# Changing a minibinder against a DUF5753 domain-containing protein

The surface covered by this binder spanned exposed β-strands, the loops around them and a neighbouring helix of a DUF5753 domain-containing protein from Actinomycetota. The 85-residue binder laid its helices across this surface and paired its C-terminal strand with the target's strands. All structures and outcomes here were computed predictions, and none came from laboratory measurement.

Target sequence: MIHGLLQTPGYLRALFADSGVETDEETLQLLIKLRQERQRAVTIRTPPLQLTTILGAGVLARQVGSEAVMREQIARLHELNQLGHVDIRVMPWNAGAHAAMHIGAFAILDFPDPDDPAVVYLESHTGARYLEKPDELTEYRKVYELIYRKTIPIEEYR

Starting binder: SIVDKLFKIAKEYPGEILAILLVLVKLAKEYNLDEDDIYDIYREVRRKLRKARDNDDDDDDIKAYEDILAAIYDYYSFYDVKSFQ

Modelled complex:
Amino acid sequence: MIHGLLQTPGYLRALFADSGVETDEETLQLLIKLRQERQRAVTIRTPPLQLTTILGAGVLARQVGSEAVMREQIARLHELNQLGHVDIRVMPWNAGAHAAMHIGAFAILDFPDPDDPAVVYLESHTGARYLEKPDELTEYRKVYELIYRKTIPIEEYR
Amino acid sequence: SIVDKLFKIAKEYPGEILAILLVLVKLAKEYNLDEDDIYDIYREVRRKLRKARDNDDDDDDIKAYEDILAAIYDYYSFYDVKSFQ
Repeated sequence: MIHGLLQTPGYLRALFADSGVETDEETLQLLIKLRQERQRAVTIRTPPLQLTTILGAGVLARQVGSEAVMREQIARLHELNQLGHVDIRVMPWNAGAHAAMHIGAFAILDFPDPDDPAVVYLESHTGARYLEKPDELTEYRKVYELIYRKTIPIEEYR
Repeated sequence: SIVDKLFKIAKEYPGEILAILLVLVKLAKEYNLDEDDIYDIYREVRRKLRKARDNDDDDDDIKAYEDILAAIYDYYSFYDVKSFQ
């Protein structure tokens, strides 16, 4: 799934429609507005949110919603990648095995206050998990560094 | 407190991140919460989660705090991100 900070309204609607979770239009409009306001941290805020995301090629290949929804979503990724604080990478199909193959999706979150230690955020079918032990952070940072080396910028990926 | 209200909802509706988010939106409007307030709530929930883990509290309590953190992340991003999807 494409990161929420990068999602278009059409992609978000399609995720709800495809998931089979019934959500009324008023709630969807609220969620879209919240997503757009949160995205201002990337597009308007000073200093801006620093965002690096590695997308498996399968994330871009999966048609969420329609071809038009995905075309708009991919165009938005290219637009956002022009920002100096946004780095959108693709793990191509031919990159072979990598350090994260058995881990799944994760995020490393760094906070502006040095008294707030970093966390690893994991999302699974059973809910969210937060890892904050120093050895866990070190392991996930190492994994991220290794997989990043196998990626290409989204502008080089077709 | 705002955290106590969120915890009550999270306990009542386990795994229902959207339910918590909608309550957070309502509380933020009702109390005119700004970005610093949301960050303070996040830090309080994070401290409570850490304490709950250290005390071996019920798994339901730990899950409730984790679900609240997930809802806050959907509400406002006050962090830098490195993600793999």

Each mutant was made from the running best, initially the starting binder, and compared with it. Changed residues always belong to the binder, and the partners they touched belong to the target.

## 1. Arg46Lys + Val81Ala

Arg46, in helix 3, formed a salt bridge with target Glu132 and hydrogen-bonded to the Pro117 backbone. Val81, in the strand, packed against Leu51 and Leu109.

The mutant ranked lower. Lys46 only grazed the target, and Ala81 kept its backbone pairing without the packing. Shorter side chains probably left gaps at one or both sites.

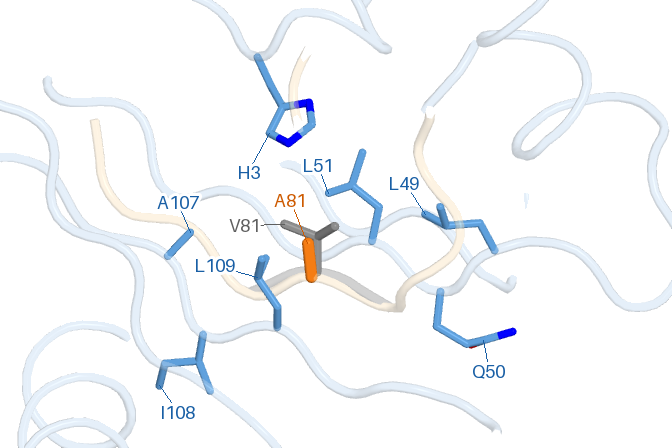
Val81Ala near target Leu51 and Leu109, with the old side chain gray, the new one orange and target residues blue. The close-ups each come from a single predicted structure, whose polar contacts are dashed; the discussion ignores those that don't recur across predictions.

## 2. Leu22Asn + Tyr73Phe

Leu22, in helix 2, rested on target Thr27, while Tyr73, in helix 4, lay against Leu109, Tyr121 and Tyr130.

Predicted binding was essentially unchanged. Asn22 hardly reached Thr27, and Phe73 exchanged Tyr121 for Phe111. Either both changes were tolerated or their effects cancelled.

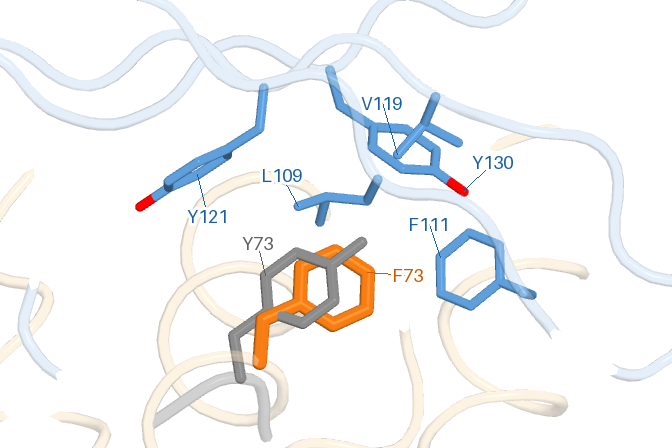
Tyr73Phe among target Leu109, Phe111, Tyr121 and Tyr130.

## 3. Lys63Asn + Asp80Ile

Lys63, in helix 4, hydrogen-bonded to the target's Thr126 backbone. Asp80, opening the strand, bonded to the Gln50 backbone and paired with Asp110.

This pair scored below the running best. Asn63 had no stable partner, and Ile80 kept the pairing but lost the Gln50 bond. A hydrophobic side chain may have suited that polar spot poorly.

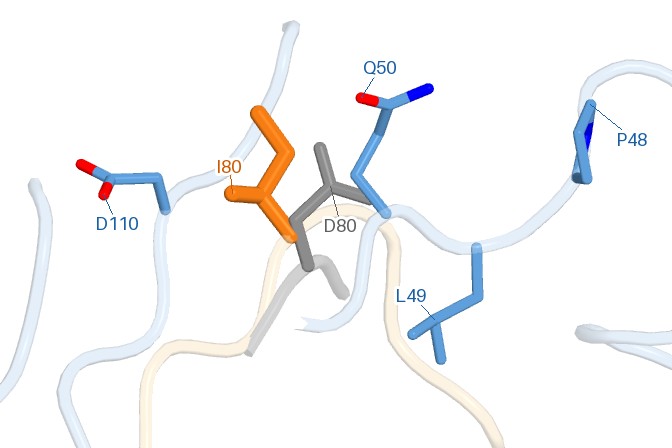
Asp80Ile beside target Gln50 and Asp110.

## 4. Phe78Tyr + Asp80Glu

Phe78, in the loop before the strand, packed on target Phe111, and Asp80 sat between Gln50 and Asp110.

The ranking held about level. Tyr78 additionally touched Leu5, Leu49 and Leu109, while Glu80 lost the Gln50 bond and brought its charge near the like-charged Asp110. Extra packing may have offset repulsion.

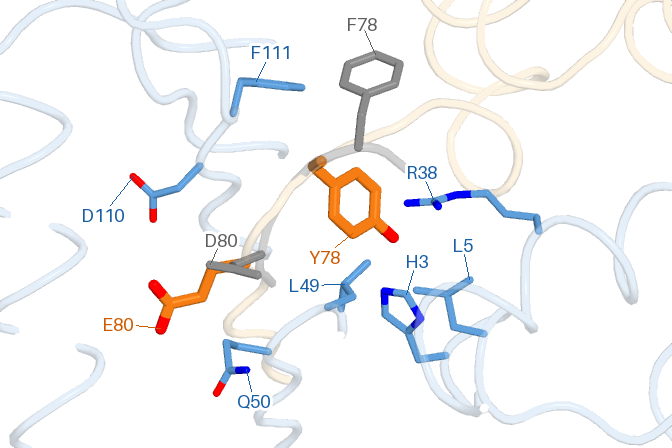
Phe78Tyr and Asp80Glu near target Leu5, Leu49, Gln50, Asp110 and Phe111.

## 5. Tyr76Gln + Ser83Asn

Loop residue Tyr76 only brushed target Arg38 and Arg45. Ser83, in the strand, hydrogen-bonded to Thr53 and packed on Ala107.

The mutant scored about the same. Gln76 made a backbone bond to Arg38, and Asn83 preserved serine's contacts, suggesting that another small, neutral, polar residue could fit there.

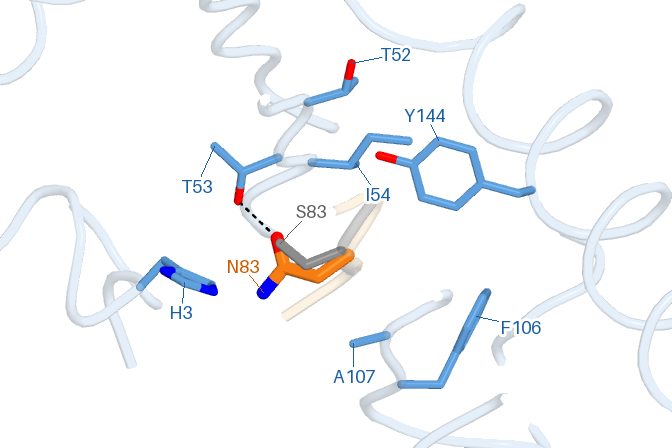
Ser83Asn beside target Thr53 and Ala107.

## 6. Leu22Ala + Lys82Gln

Leu22 touched target Thr27. Lys82, in the strand, paired with Ile108 and lay against Tyr144.

Predicted binding was weaker. Ala22 largely lost contact, while Gln82 kept lysine's partners. Since mutant 2 had loosened the Thr27 contact without a net cost, the contacts offered no clear explanation.

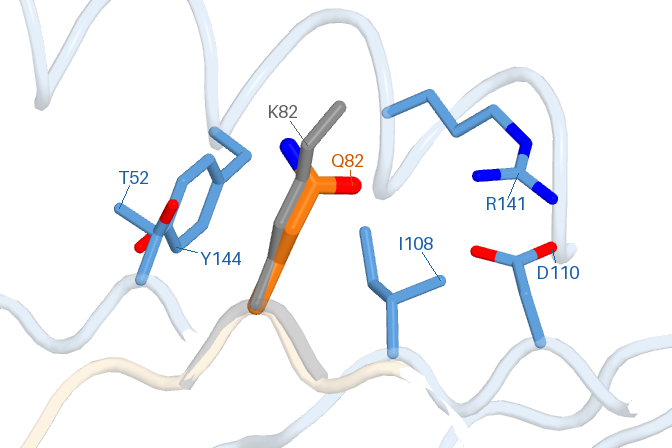
Lys82Gln near target Ile108, Arg141 and Tyr144.

## 7. Tyr73Phe + Gln85Asn

Tyr73 sat against target Leu109, Tyr121 and Tyr130. The terminal Gln85 paired with Ile54 and Gly56 and packed on Leu55.

This mutant ranked higher and became the running best, carrying both changes forward. Phe73 kept its packing partners and added Phe111. Asn85 gave up Leu55 but hydrogen-bonded to the Met1 backbone, and binder Tyr42 and Arg46 gained bonds to Tyr130. Fuller aromatic packing and a better-anchored strand end may both have helped, although Phe73 had brought no net gain in mutant 2.

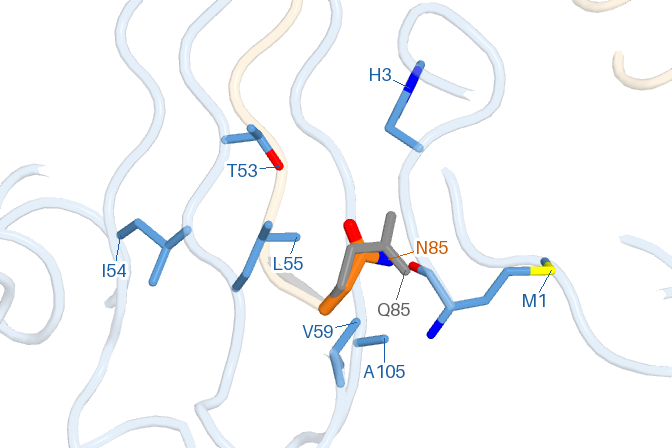
Gln85Asn near target Met1, Ile54 and Leu55.

## 8. Asp74Ile + Phe84Ser

Asp74, in helix 4, made a backbone bond to target Arg38 and lay near the like-charged Glu123. Phe84, in the strand, nestled among Ile54, His98, Ala100, Gly104, Phe106 and Ile147.

The mutant scored far below the running best. Ile74 scarcely touched Arg38, and Ser84 packed only on Phe106 and Tyr144. Emptying a largely hydrophobic pocket was the likeliest cause, though that change was never tested alone.

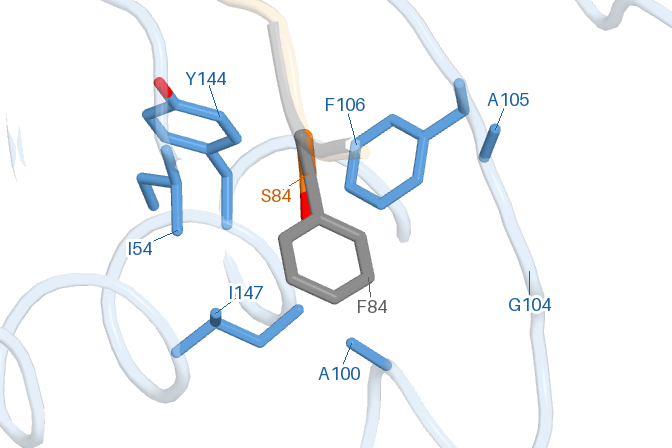
Phe84Ser among target Ile54, Ala100, Phe106 and Ile147.

## 9. Val25Leu + Asp80Ser

Val25, in helix 2, packed on target Leu30 and Leu34, and Asp80 bonded to the Gln50 backbone.

The pair ranked lower. Leu25 kept the same partners, Ser80 lost the Gln50 bond, and binder Tyr42 and Arg46 let go of Tyr130. Glu80 had also lacked the Gln50 bond without a net cost, so that loss seemed an incomplete explanation.

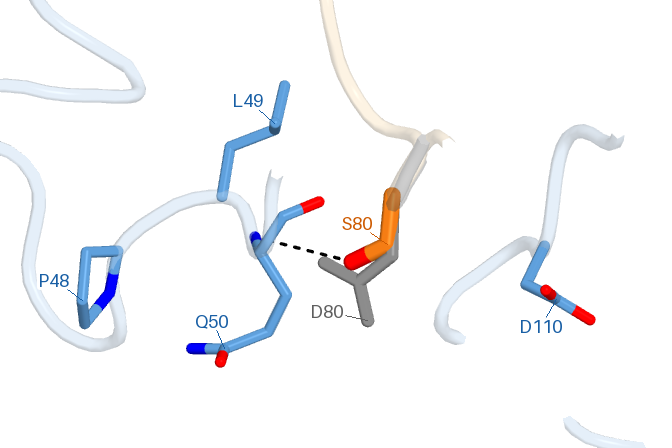
Asp80Ser beside target Gln50 and Asp110.

## 10. Arg53Met + Asp67Leu

Arg53, in helix 3, and Asp67, in helix 4, hydrogen-bonded to the backbones of target Tyr130 and Ala128, respectively.

The model predicted weaker binding. Neither replacement held a lasting contact, probably because hydrophobic side chains could not satisfy the polar groups along this target strand.

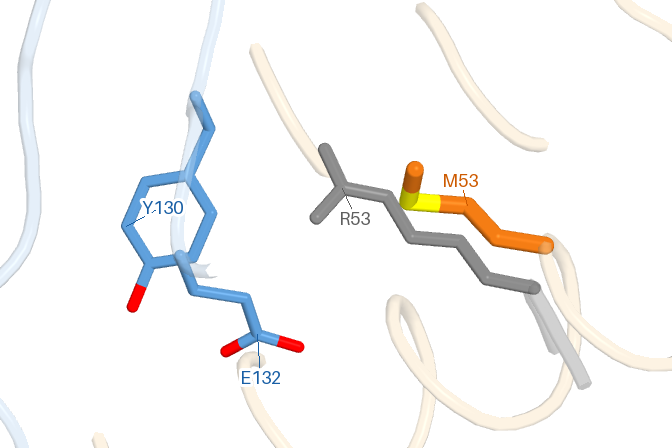
Arg53Met near target Tyr130 and Glu132.

## 11. Tyr39Asp + Ser83Ala

Tyr39, in helix 3, packed on and hydrogen-bonded to target Asp116. Ser83 engaged Thr53 and Ala107.

This combination scored below the running best. Asp39 disengaged, plausibly repelled by the acidic loop. Ala83 kept the strand pairing but lost the Thr53 bond and the Ala107 packing, which may also have mattered.

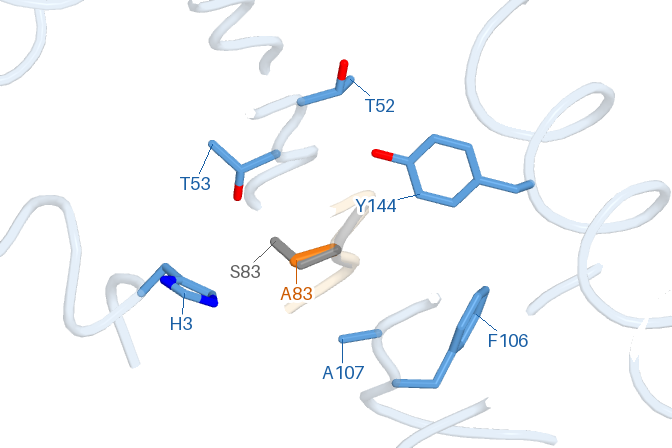
Ser83Ala beside target Thr53 and Ala107.

## 12. Arg43Lys + Val81Ser

Arg43, in helix 3, formed salt bridges with target Asp113 and Asp116, while Val81 packed on His3 and Leu109.

The mutant ranked lower. Lys43 found no steady partner despite its charge, and Ser81 retained only backbone bonds. As in mutant 1, arginine's reach, valine's bulk or both appeared to matter.

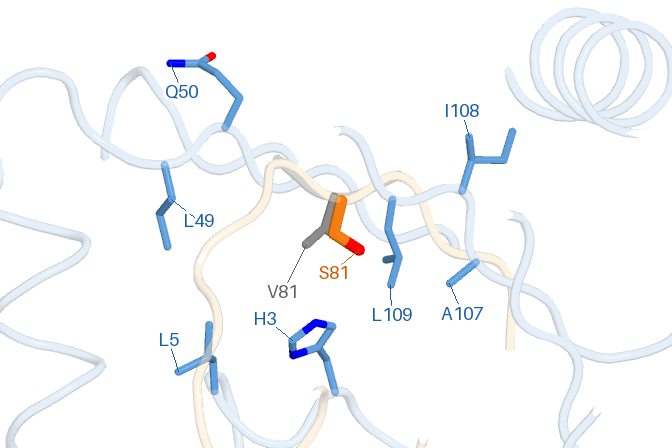
Val81Ser near target His3 and Leu109.

## 13. Tyr42Phe + Asp74Lys

Tyr42, in helix 3, packed on target Phe111 and hydrogen-bonded to Tyr130. Asp74 lay close to the acidic Glu123.

Predicted binding was stronger, and this became the running best, with both changes kept. Phe42 still packed on Phe111 without the hydroxyl bond, and Lys74 formed a salt bridge with Glu123. Turning repulsion into attraction was the most plausible reason, although the changes were not separated.

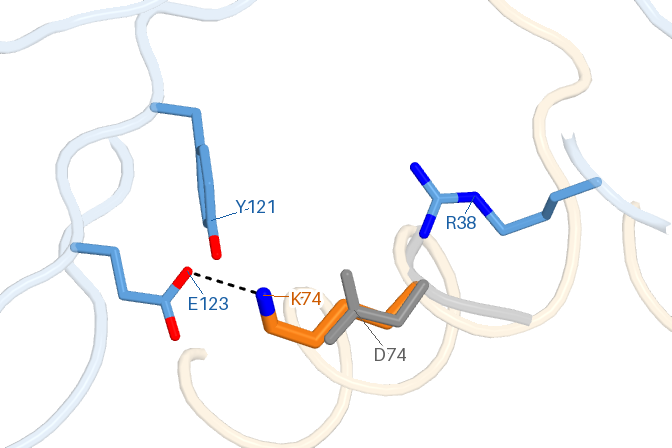
Asp74Lys near target Arg38, Tyr121 and Glu123.

## 14. Ser77Thr + Tyr79Phe

In the loop, Ser77 hydrogen-bonded to target Arg38, and Tyr79 packed on Leu109 and Phe111.

The mutant scored below the running best. Phe79 kept its packing, whereas Thr77 still touched Arg38 but lost the bond. Threonine's extra methyl group may have misaligned its hydroxyl.

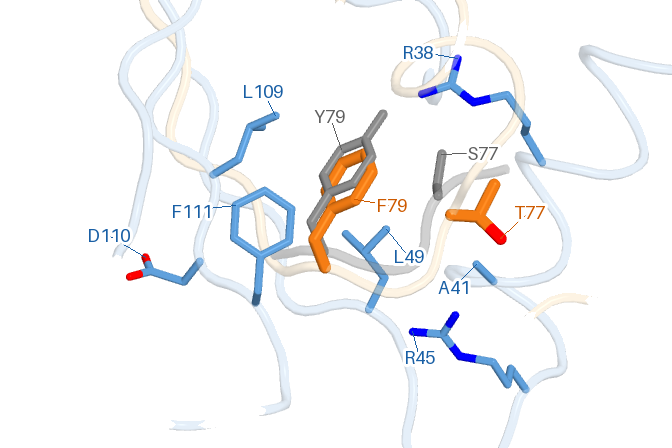
Ser77Thr and Tyr79Phe near target Arg38, Arg45, Leu109 and Phe111.

## 15. Asp67Asn + Tyr79Phe

Asp67 bonded to the target's Ala128 backbone, and Tyr79 rested on Leu109 and Phe111.

Predicted binding stayed about the same. Both replacements preserved those contacts, so neither the charge nor the hydroxyl seemed essential. This also pointed toward Thr77 as the liability in mutant 14.

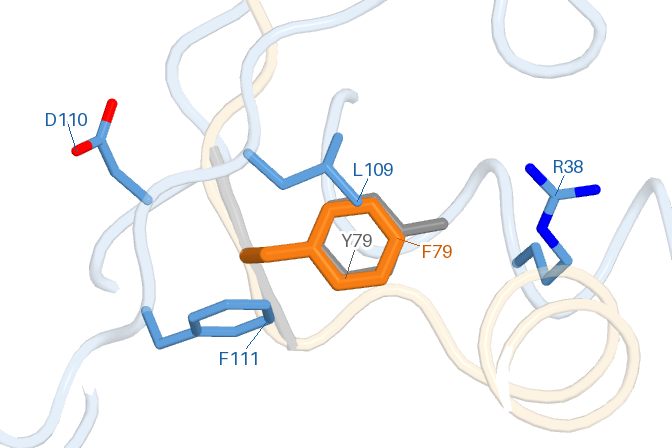
Tyr79Phe beside target Leu109 and Phe111.

## 16. Arg53Lys + Phe73Tyr

Arg53 bonded to the target's Tyr130 backbone, while Phe73 packed on Leu109, Phe111 and Tyr130.

This mutant ranked far lower. Lys53 kept its bond. Tyr73 bonded to His3 and touched Tyr121, but left Phe111 and Tyr130. The hydroxyl may have pulled the ring out of position, yet tyrosine and phenylalanine had looked similar in mutant 2, so the surrounding changes or Lys53 could have contributed.

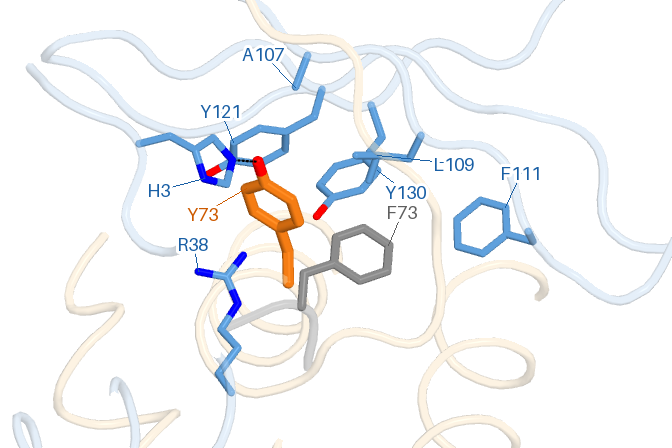
Phe73Tyr among target His3, Leu109, Phe111, Tyr121 and Tyr130.

## 17. Asp67Asn + Tyr75Phe

Asp67 bonded to the target's Ala128 backbone, and Tyr75, ending helix 4, packed on Leu34.

The pair scored below the running best. Asn67 kept its bond and Phe75 added Leu31 and Arg35, but binder Leu18 and Leu21 lost their hold on that target helix. Because Asn67 had been tolerated in mutant 15, a shift caused by Phe75 seemed the likelier reason.

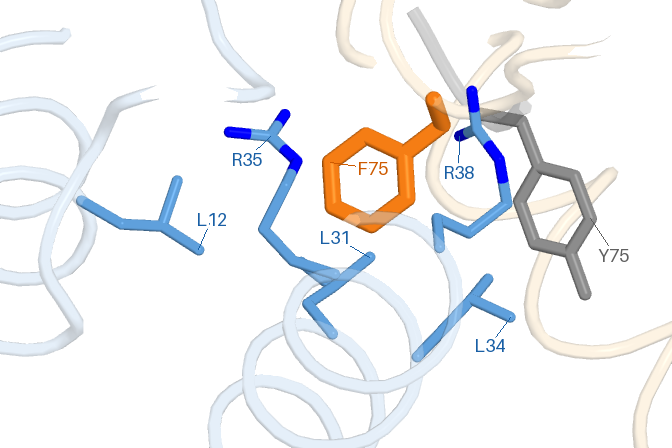
Tyr75Phe near target Leu31, Leu34 and Arg35, with the old binder laid onto the new pose.

## 18. Arg53Leu + Ser83Glu

Arg53 bonded to the target's Tyr130 backbone, and Ser83 engaged Thr53 and Ala107.

Predicted binding was weaker. Leu53 made no stable contact, while Glu83 kept the Thr53 bond but traded Ala107 for His3. Losing arginine, crowding the serine site, or both could have been responsible.

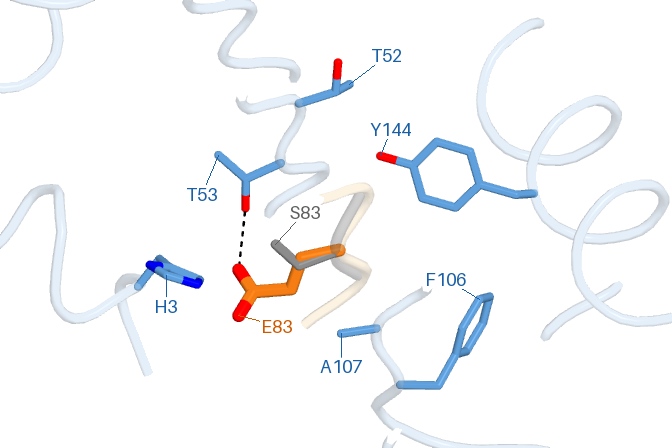
Ser83Glu near target His3, Thr53 and Ala107.

## The final design

Mutant 13 was the overall best, carrying Tyr42Phe + Tyr73Phe + Asp74Lys + Gln85Asn. It ranked far above the starting binder, and its interface was predicted with confidence.

Final binder: SIVDKLFKIAKEYPGEILAILLVLVKLAKEYNLDEDDIYDIFREVRRKLRKARDNDDDDDDIKAYEDILAAIFKYYSFYDVKSFN

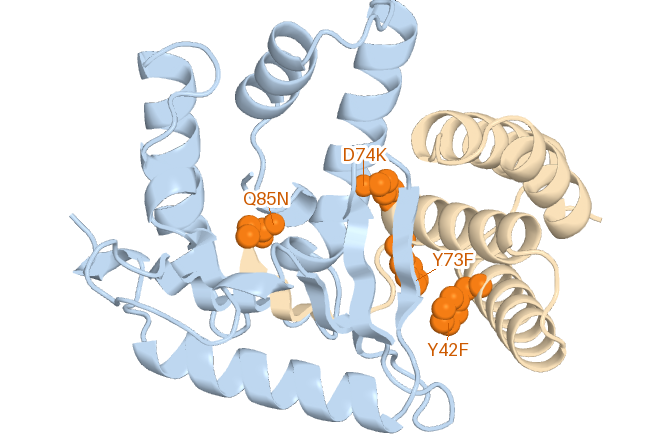
The whole final complex, with the target pale blue, the binder pale orange and side chains differing from the start as orange spheres.

## What this target wants from a binder

Because changes came in pairs, these preferences remain inferences. The predictions favored a binder strand at positions 80–85, paired with the target strands on either side. Its preferred side chains were an acid at 80, valine at 81, a small neutral polar residue at 83, phenylalanine filling the pocket at 84 and asparagine at 85.

They also favored aromatic rings at binder positions 42, 73, 78 and 79 around target Phe111, especially phenylalanine at 73, and hydrophobic helix 2 residues against target Leu31 and Leu34. Around this core, they favored arginines at binder 43 and 46 and lysine at 74 facing target acids, Arg53 and a polar residue at 67 meeting target backbone, and retention of binder Tyr39, Tyr75 and Ser77.

The predictions argued against shrinking binder Val81 or Phe84, placing acids opposite target Asp116 or Glu123, replacing backbone-binding polar groups with hydrophobic ones, and assuming that lysine could stand in for arginine.